Scientist: What surface of the target does this nanobody cover?

Colleague: It spans a few strands, the loops beside them and a neighboring helical patch on a bacterial ChrB C-terminal domain-containing protein. Both the structures and each mutation's effect on binding are computed, not measured.

Scientist: The target sequence is: MKWITWSGVGVDRIACAWLIRRMVDRDAEFIFIPRGSDWKQLDGIAFDIPGANLSHRRGRCTFCTVLKEYSISDRTMDQICAIVDAADSVNDLLPPPEAAGIDVICRGLIKVLKHDVKALEVGAILFEALYVQLAEEFQ

The starting nanobody, numbered sequentially rather than by an antibody scheme, is: QLQLVESGGGLVQAGGSLRLSCTASGSDQDMGWFRQGPGKEREFVAVIQWVTGKTYYVDSVKGRFTISRDNAKNTLYLQMNSLKSEDTAVYYCAAWRTEDGRLKLYWGKGTRVTVSS

Backbone model:
Amino acid sequence: MKWITWSGVGVDRIACAWLIRRMVDRDAEFIFIPRGSDWKQLDGIAFDIPGANLSHRRGRCTFCTVLKEYSISDRTMDQICAIVDAADSVNDLLPPPEAAGIDVICRGLIKVLKHDVKALEVGAILFEALYVQLAEEFQ
Amino acid sequence: QLQLVESGGGLVQAGGSLRLSCTASGSDQDMGWFRQGPGKEREFVAVIQWVTGKTYYVDSVKGRFTISRDNAKNTLYLQMNSLKSEDTAVYYCAAWRTEDGRLKLYWGKGTRVTVSS
């Protein structure tokens, strides 16, 4: 299925793309368009775009919204939701250590890779590693 | 700064064809075509992704328009076939890429396409 979001991905959209391909649609194809584009004219599911069902809700990032909308029940994913939400916030005085690190790395990824598609590919490895490490800590 | 120069617009009868061109001063960017009809907001038409080469179109132009690029010439094309009066618009070339961690969006000045009945 096609999934539509803004070009210039950051931590929330990178995390969302990893989650979608991992848990919602393993054949996900991501389309990146510039802000202000009429995304409703494209065939696909929009995420992290104002007016889309899969967007920031109740003060939480889009990653957390995807977990809720697809009824994903996973303690590790809930912890990653909190990490991504804190990483996406500019107002946290004392963010969790994972949030600050993930934020810095994701900002660096787009600078090095320059393309959303490449940032998602590398970002998927980053979030999978985070998931595996955190899941082992629950055991 | 990335510069974009469109050409190929003109007057054409319904059912006719035009080919738009957009020459970019650089490479390594996603590119697309937008259009703005009389009294309407600018709307997305088609995009080609740099990394994958994949193309995406709005439903109203699928099967009639083809976006392509020539990487050696840094030129984006829009082949418009079976033109309809509703395709009358100013067509804008657009390009976007991340520079210094920020998305930069570049626009051409536009080329006018008029489709007469």
């Amino acid at each position: 299925m096609k999934w539509i979001t803004w070009s210039g991905v950051g931590v929330d959209r990178i995390a969302c793309a990893w989650l979608i391909r991992r848990m919602v649609d393993r054949d996900a194809e991501f389309i990146f368009i510039p802000r202000g584009s009429d995304w409703k004219q494209l065939d696909g599911i929009a995420f992290d775009i104002p007016g889309a069902n899969l967007s920031h809700r109740r003060g939480r990032c889009t990653f957390c919204t995807v977990l809720k909308e697809y009824s994903i029940s996973d303690r590790t994913m809930d912890q990653i939701c909190a990490i991504v939400d804190a990483a996406d916030s500019v107002n946290d005085l004392l963010p969790p250590p994972e949030a600050a690190g993930i934020d810095v790395i994701c900002r660096g990824l787009i600078k090095v890779l320059k393309h959303d598609v490449k940032a998602l590919e590398v970002g998927a490895i980053l979030f999978e590693a985070l998931y595996v490490q955190l899941a082992e800590e629950f055991q | 700064q990335l510069q974009l120069v469109e050409s190929g617009g003109g007057l054409v009868q319904a059912g006719g064809s035009l080919r738009l061109s957009c020459t970019a001063s650089g490479s390594d960017q996603d590119m697309g075509w937008f259009r703005q009809g009389p009294g309407k907001e600018r709307e997305f038409v088609a995009v080609i992704q740099w990394v994958t080469g994949k193309t995406y179109y709005v439903d109203s132009v699928k099967g009639r328009f083809t976006i392509s690029r020539d990487n050696a010439k840094n030129t984006l094309y829009l082949q418009m076939n079976s033109l309809k009066s509703e395709d009358t618009a100013v067509y804008y070339c657009a390009a976007w890429r991340t520079e210094d961690g920020r998305l930069k969006l570049y626009w051409g000045k536009g080329t006018r396409v008029t489709v007469s009945s």

Each mutant is built on and compared with the best design so far, the reference. What does T52→S + G101→Q do to the nanobody?

Colleague: T52 rests against target V117, and G101 grazes target K111. The pair is computed to be very unfavorable, with no reliable bound structure. Losing threonine's methyl group or glycine's flexibility could be responsible, but the two effects can't be separated.

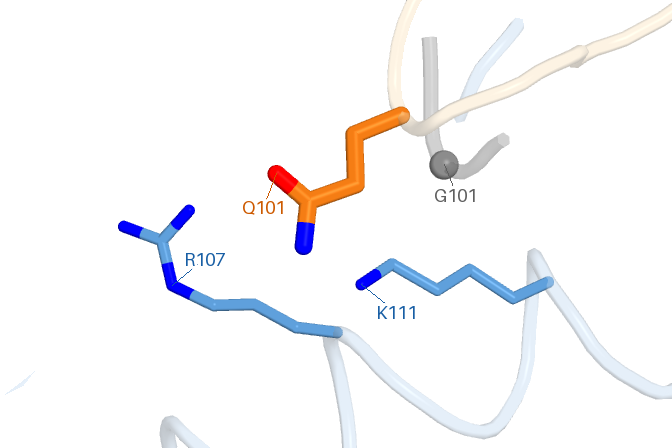
G101→Q, with the old residue in gray, the new one in orange, and target R107 and K111 in blue. Here and below, any dashes link polar atoms that lie close in one sampled model; the text goes by what most predictions agree on, which may be fewer bonds.

Scientist: What about D28→T?

Colleague: D28 lies against target H115 and hydrogen-bonds to it. The modelled interaction gets far weaker, and the nanobody's placement becomes uncertain. Threonine probably can't replace the carboxylate as a partner for that histidine.

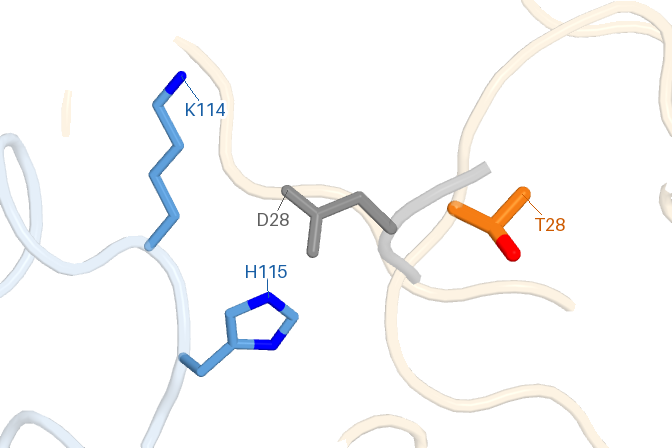
D28→T, overlaid on the reference pose, with target K114 and H115.

Scientist: And D100→F + L103→I?

Colleague: D100 just reaches target K111, while L103 touches target S7. Together the mutations are predicted to diminish binding sharply, leaving no dependable pose. Removing a negative charge near lysine might hurt, as might reshaping position 103.

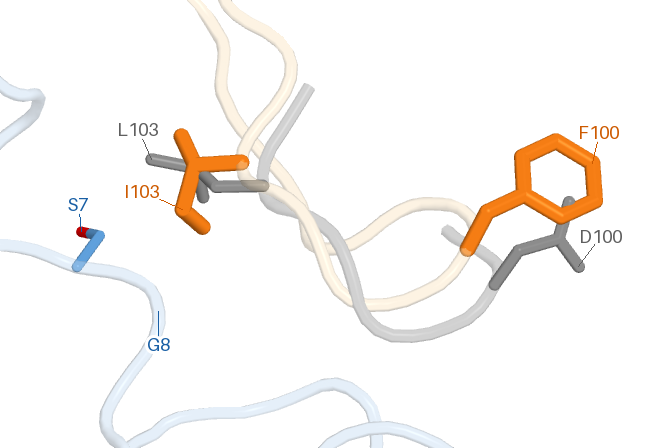
D100→F + L103→I, with target S7 and G8.

Scientist: How does T98→I fare?

Colleague: T98 sits against target I110 and K114. The mutation is computed to be favorable, and this mutant becomes the reference. I98 keeps both neighbors, although nanobody W96 loses its hydrogen bond to target S7. A larger, nonpolar side chain plausibly suits a patch made of isoleucine and lysine's hydrocarbon stem.

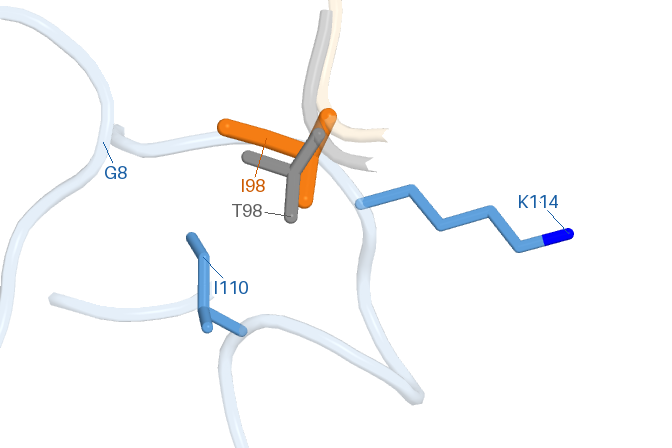
T98→I, with target G8, I110 and K114.

Scientist: What happens with T52→D?

Colleague: T52 contacts target V117. Predicted binding is about unchanged, so the reference stays. D52 only brushes the valine. Nanobody Q49 gains a hydrogen bond to the backbone of target F32, while nanobody Y56 loses its hold on target E29, so gains and losses may cancel.

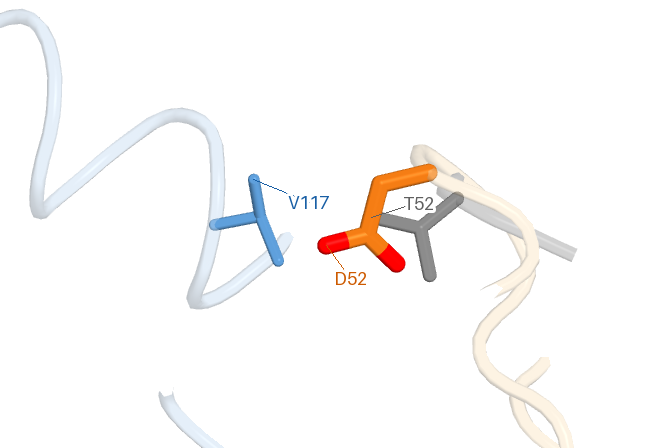
T52→D, with target V117.

Scientist: And K54→Y?

Colleague: K54 forms a salt bridge with target E29. With tyrosine, the modelled interaction gets much weaker. Y54 still touches the glutamate but can't pair with its charge, and nanobody Y56 loses its hydrogen bond there too. The missing positive charge is the likeliest cause.

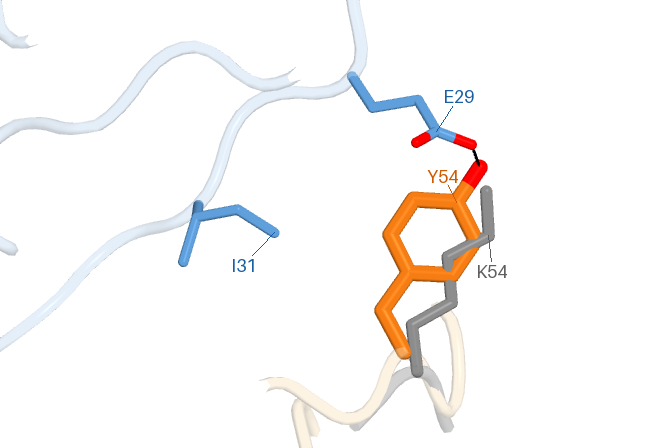
K54→Y, with target E29 and I31.

Scientist: What does W96→Q do?

Colleague: W96 leans on target P34. Glutamine is predicted to diminish binding greatly, and no trustworthy complex emerges. Aromatic rings pack well against proline, and a flexible polar side chain probably can't supply that broad face.

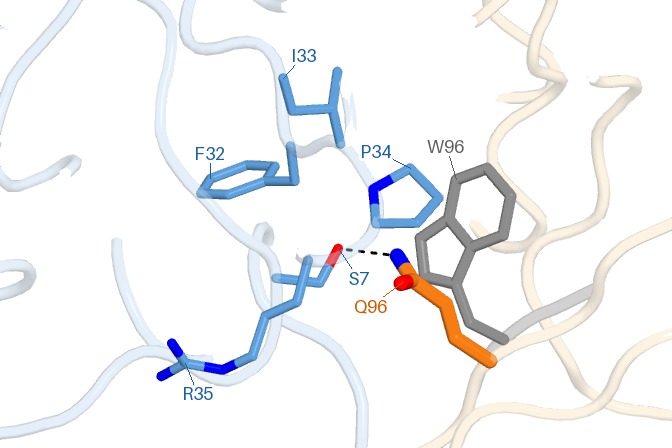
W96→Q, with target S7, F32, I33, P34 and R35.

Scientist: How about I98→N?

Colleague: I98 covers target I110 and K114. Asparagine is computed to be highly unfavorable, with no clear pose to inspect. It is close to isoleucine in size, which suggests that polarity or shape is the problem.

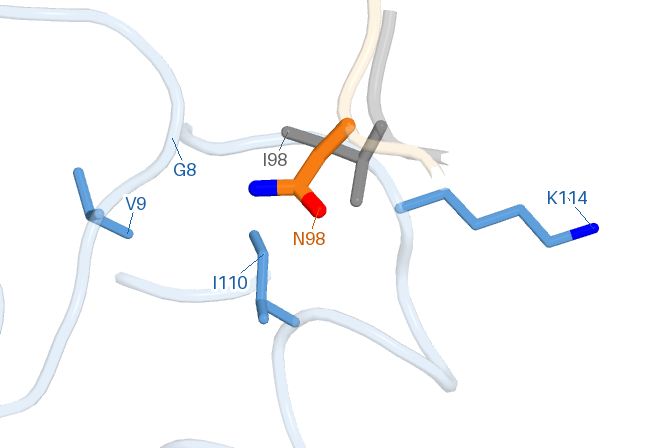
I98→N, with target G8, V9, I110 and K114.

Scientist: And K54→R + I98→D?

Colleague: K54 pairs with target E29, and I98 meets target I110 and K114. The modelled interaction becomes far weaker, and the binding geometry is unresolved. Arginine keeps the positive charge, so I suspect aspartate on the nonpolar patch, in line with the asparagine result. Still, arginine's own effect isn't isolated.

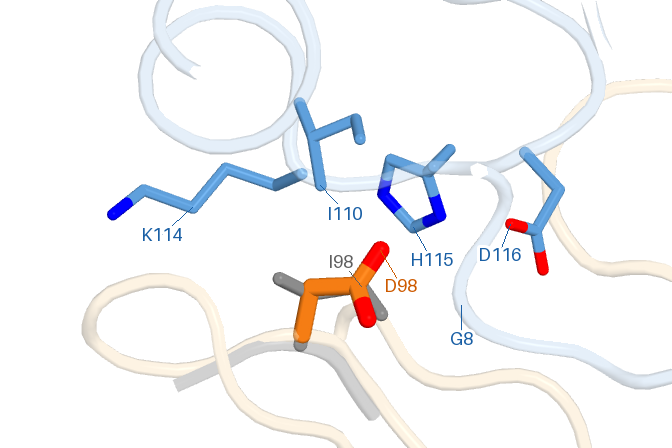
I98→D, with target G8, I110, K114, H115 and D116.

Scientist: What comes of V47→M + Y56→M?

Colleague: V47 has no consistent target contact. Y56 touches target K2, E29 and I31, hydrogen-bonding to the glutamate. The pair is predicted to boost binding greatly, and both mutations enter the reference. M47 reaches target I31, while M56 lies across target K2, I4, I31 and L42. Elsewhere, nanobody Q49 adds a hydrogen bond to the target F32 backbone, and nanobody D30 replaces D28 in bonding to target H115. Flexible nonpolar side chains may fit these strands better, though this mutant alone can't apportion the credit.

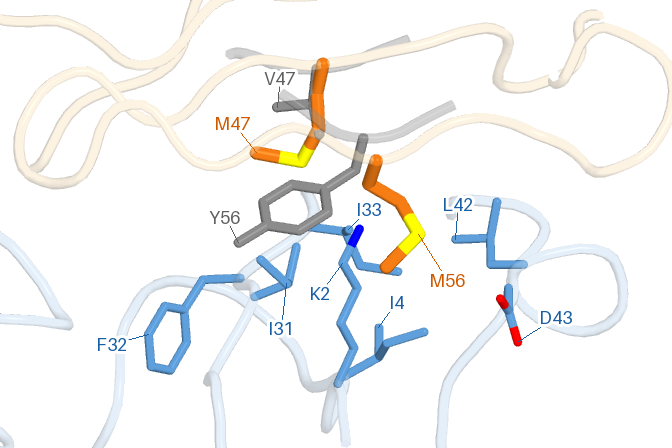
V47→M + Y56→M, with target K2, I4, I31, F32, I33, L42 and D43.

Scientist: What if tyrosine returns, with M56→Y?

Colleague: M56 spans target K2, I4, I31 and L42. The reversal is computed to be roughly neutral, and the reference keeps methionine. Y56 recovers its earlier contacts, including the hydrogen bond to target E29. Since either residue serves, V47→M probably supplies most of the pair's gain. Yet M47 loses its contact with target I31 here, so that contact doesn't fully explain the benefit.

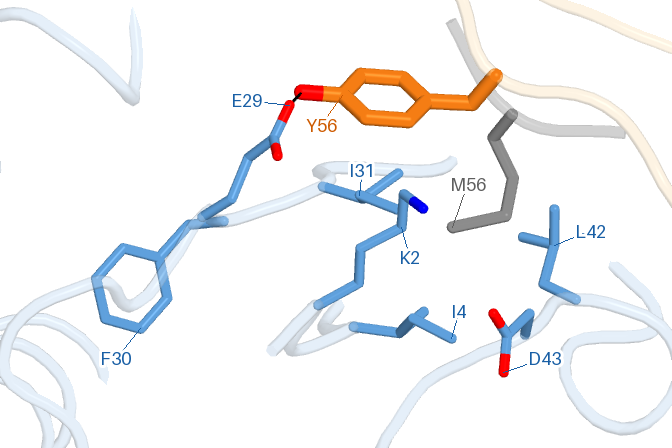
M56→Y, with target K2, I4, E29, F30, I31, L42 and D43.

Scientist: What about L105→A?

Colleague: L105 presses against target P34. The modelled interaction gets weaker. A105 makes no lasting contact, and although nanobody F34 now touches that proline, it apparently doesn't make up for leucine's lost bulk.

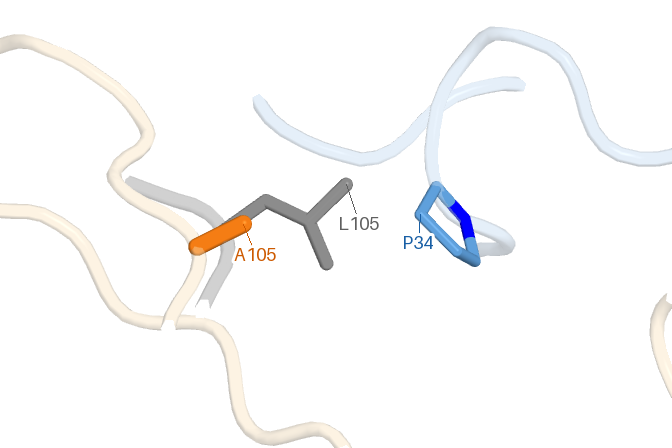
L105→A, with target P34.

Scientist: And L103→I by itself?

Colleague: L103 touches target S7 and P34. Predicted binding holds about steady, and the reference is retained. I103 sits against target S7 and G8, so a similar nonpolar side chain seems acceptable. That points to D100→F as the trouble in the earlier double mutant, although the reference has since changed.

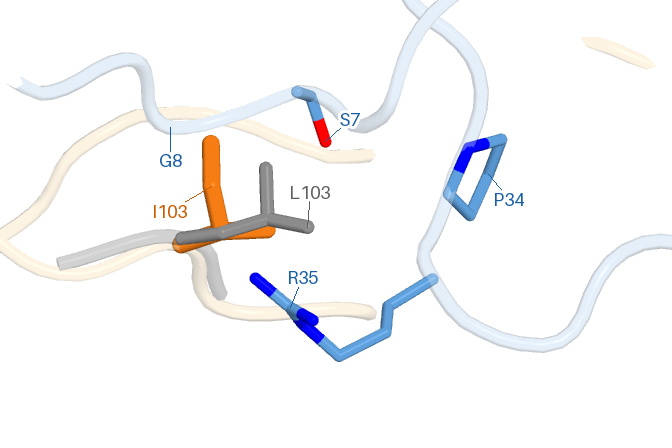
L103→I, with target S7, G8, P34 and R35.

Scientist: How does L103→R compare?

Colleague: It replaces the same leucine beside target S7 and P34, and is computed to be unfavorable. R103 hydrogen-bonds to the backbone of target S7 but brings its positive charge close to target R13 and R35. Repulsion likely outweighs the new bond.

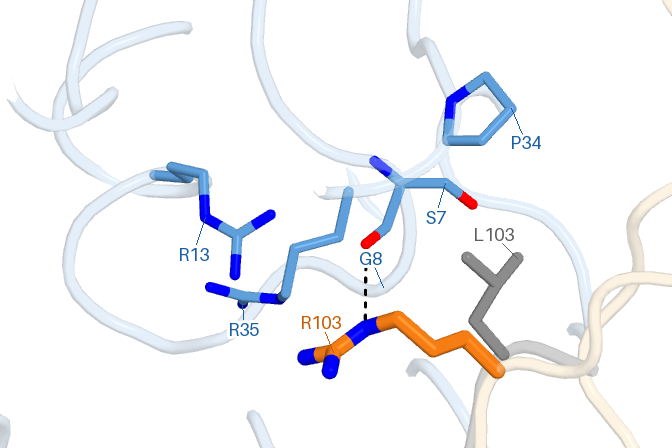
L103→R, with target S7, G8, R13, P34 and R35.

Scientist: What does T52→D do on the current reference?

Colleague: T52 still rests on target V117. This time the modelled interaction gets stronger, and the mutant becomes the reference. D52 stays against the valine, nanobody D28 takes back the hydrogen bond to target H115 from D30, and M47 gains contact with target F32. Aspartate has no obvious chemical advantage beside valine, so the benefit may be indirect. Its earlier neutral result suggests that it depends on the mutations at 47 and 56.

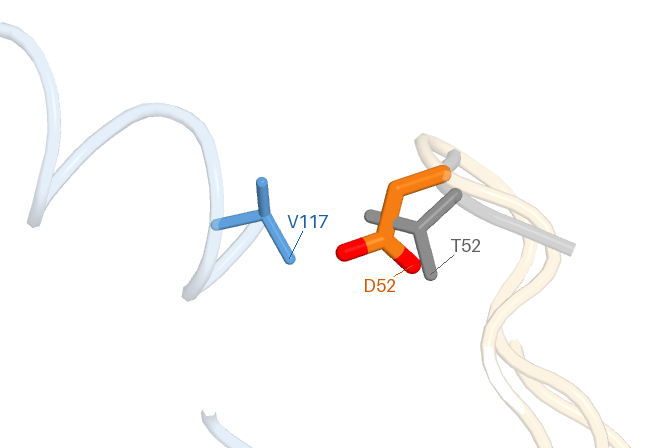
T52→D, with target V117.

Scientist: And K54→W + W96→I?

Colleague: K54 makes the salt bridge to target E29, and W96 lies on target P34. This combination is predicted to diminish binding severely, with no credible bound arrangement. It removes both the charge at 54 and the ring at 96, and the earlier single mutants suggest that either loss could hurt.

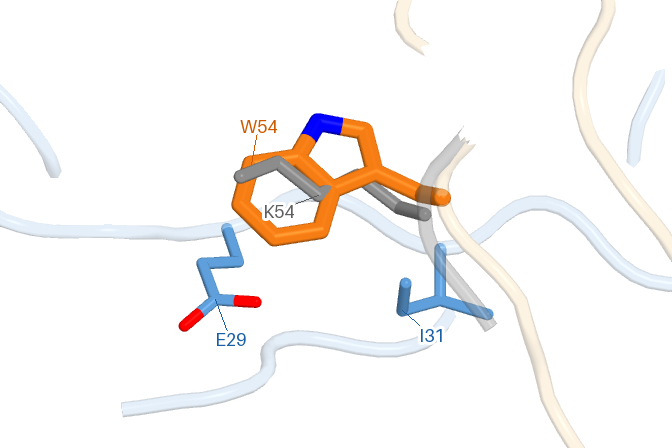
K54→W, with target E29 and I31.

Scientist: Which design ranks highest overall?

Colleague: The one carrying V47→M + T52→D + Y56→M + T98→I. Its complex is modelled with confidence, and its predicted binding is far stronger than the starting nanobody's.

Its sequence is: QLQLVESGGGLVQAGGSLRLSCTASGSDQDMGWFRQGPGKEREFVAMIQWVDGKTMYVDSVKGRFTISRDNAKNTLYLQMNSLKSEDTAVYYCAAWRIEDGRLKLYWGKGTRVTVSS

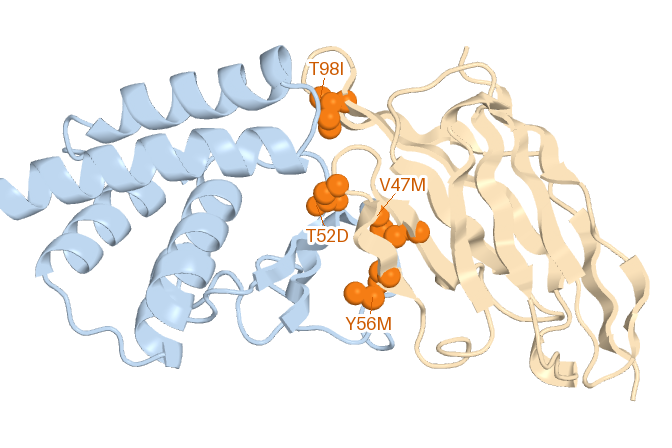
The whole final complex, with the target in pale blue, the nanobody in pale orange, and side chains that differ from the start as orange spheres.

Scientist: So what does this target want from a binder?

Colleague: The predictions favor nonpolar packing supported by a few specific polar contacts. On the strands, that means methionine at nanobody position 47 against target I31, F32 and I33, either methionine or tyrosine at 56, and lysine at 54 to pair with target E29. Nanobody Q49 hydrogen-bonds to the strand backbone, though no mutant tests it.

Around target P34, they favor tryptophan at 96, leucine at 105, and leucine or isoleucine at 103. On the helical side, they favor isoleucine at 98 against target I110 and K114, and aspartate at 28 beside target H115. Aspartate at 52 helps only in the design that has both methionines.

They argue against asparagine and probably aspartate at 98, a positive charge at 103 near the target's arginines, shrinking 105 to alanine, and giving up the carboxylate at 28, the charge at 54 or the aromatic ring at 96.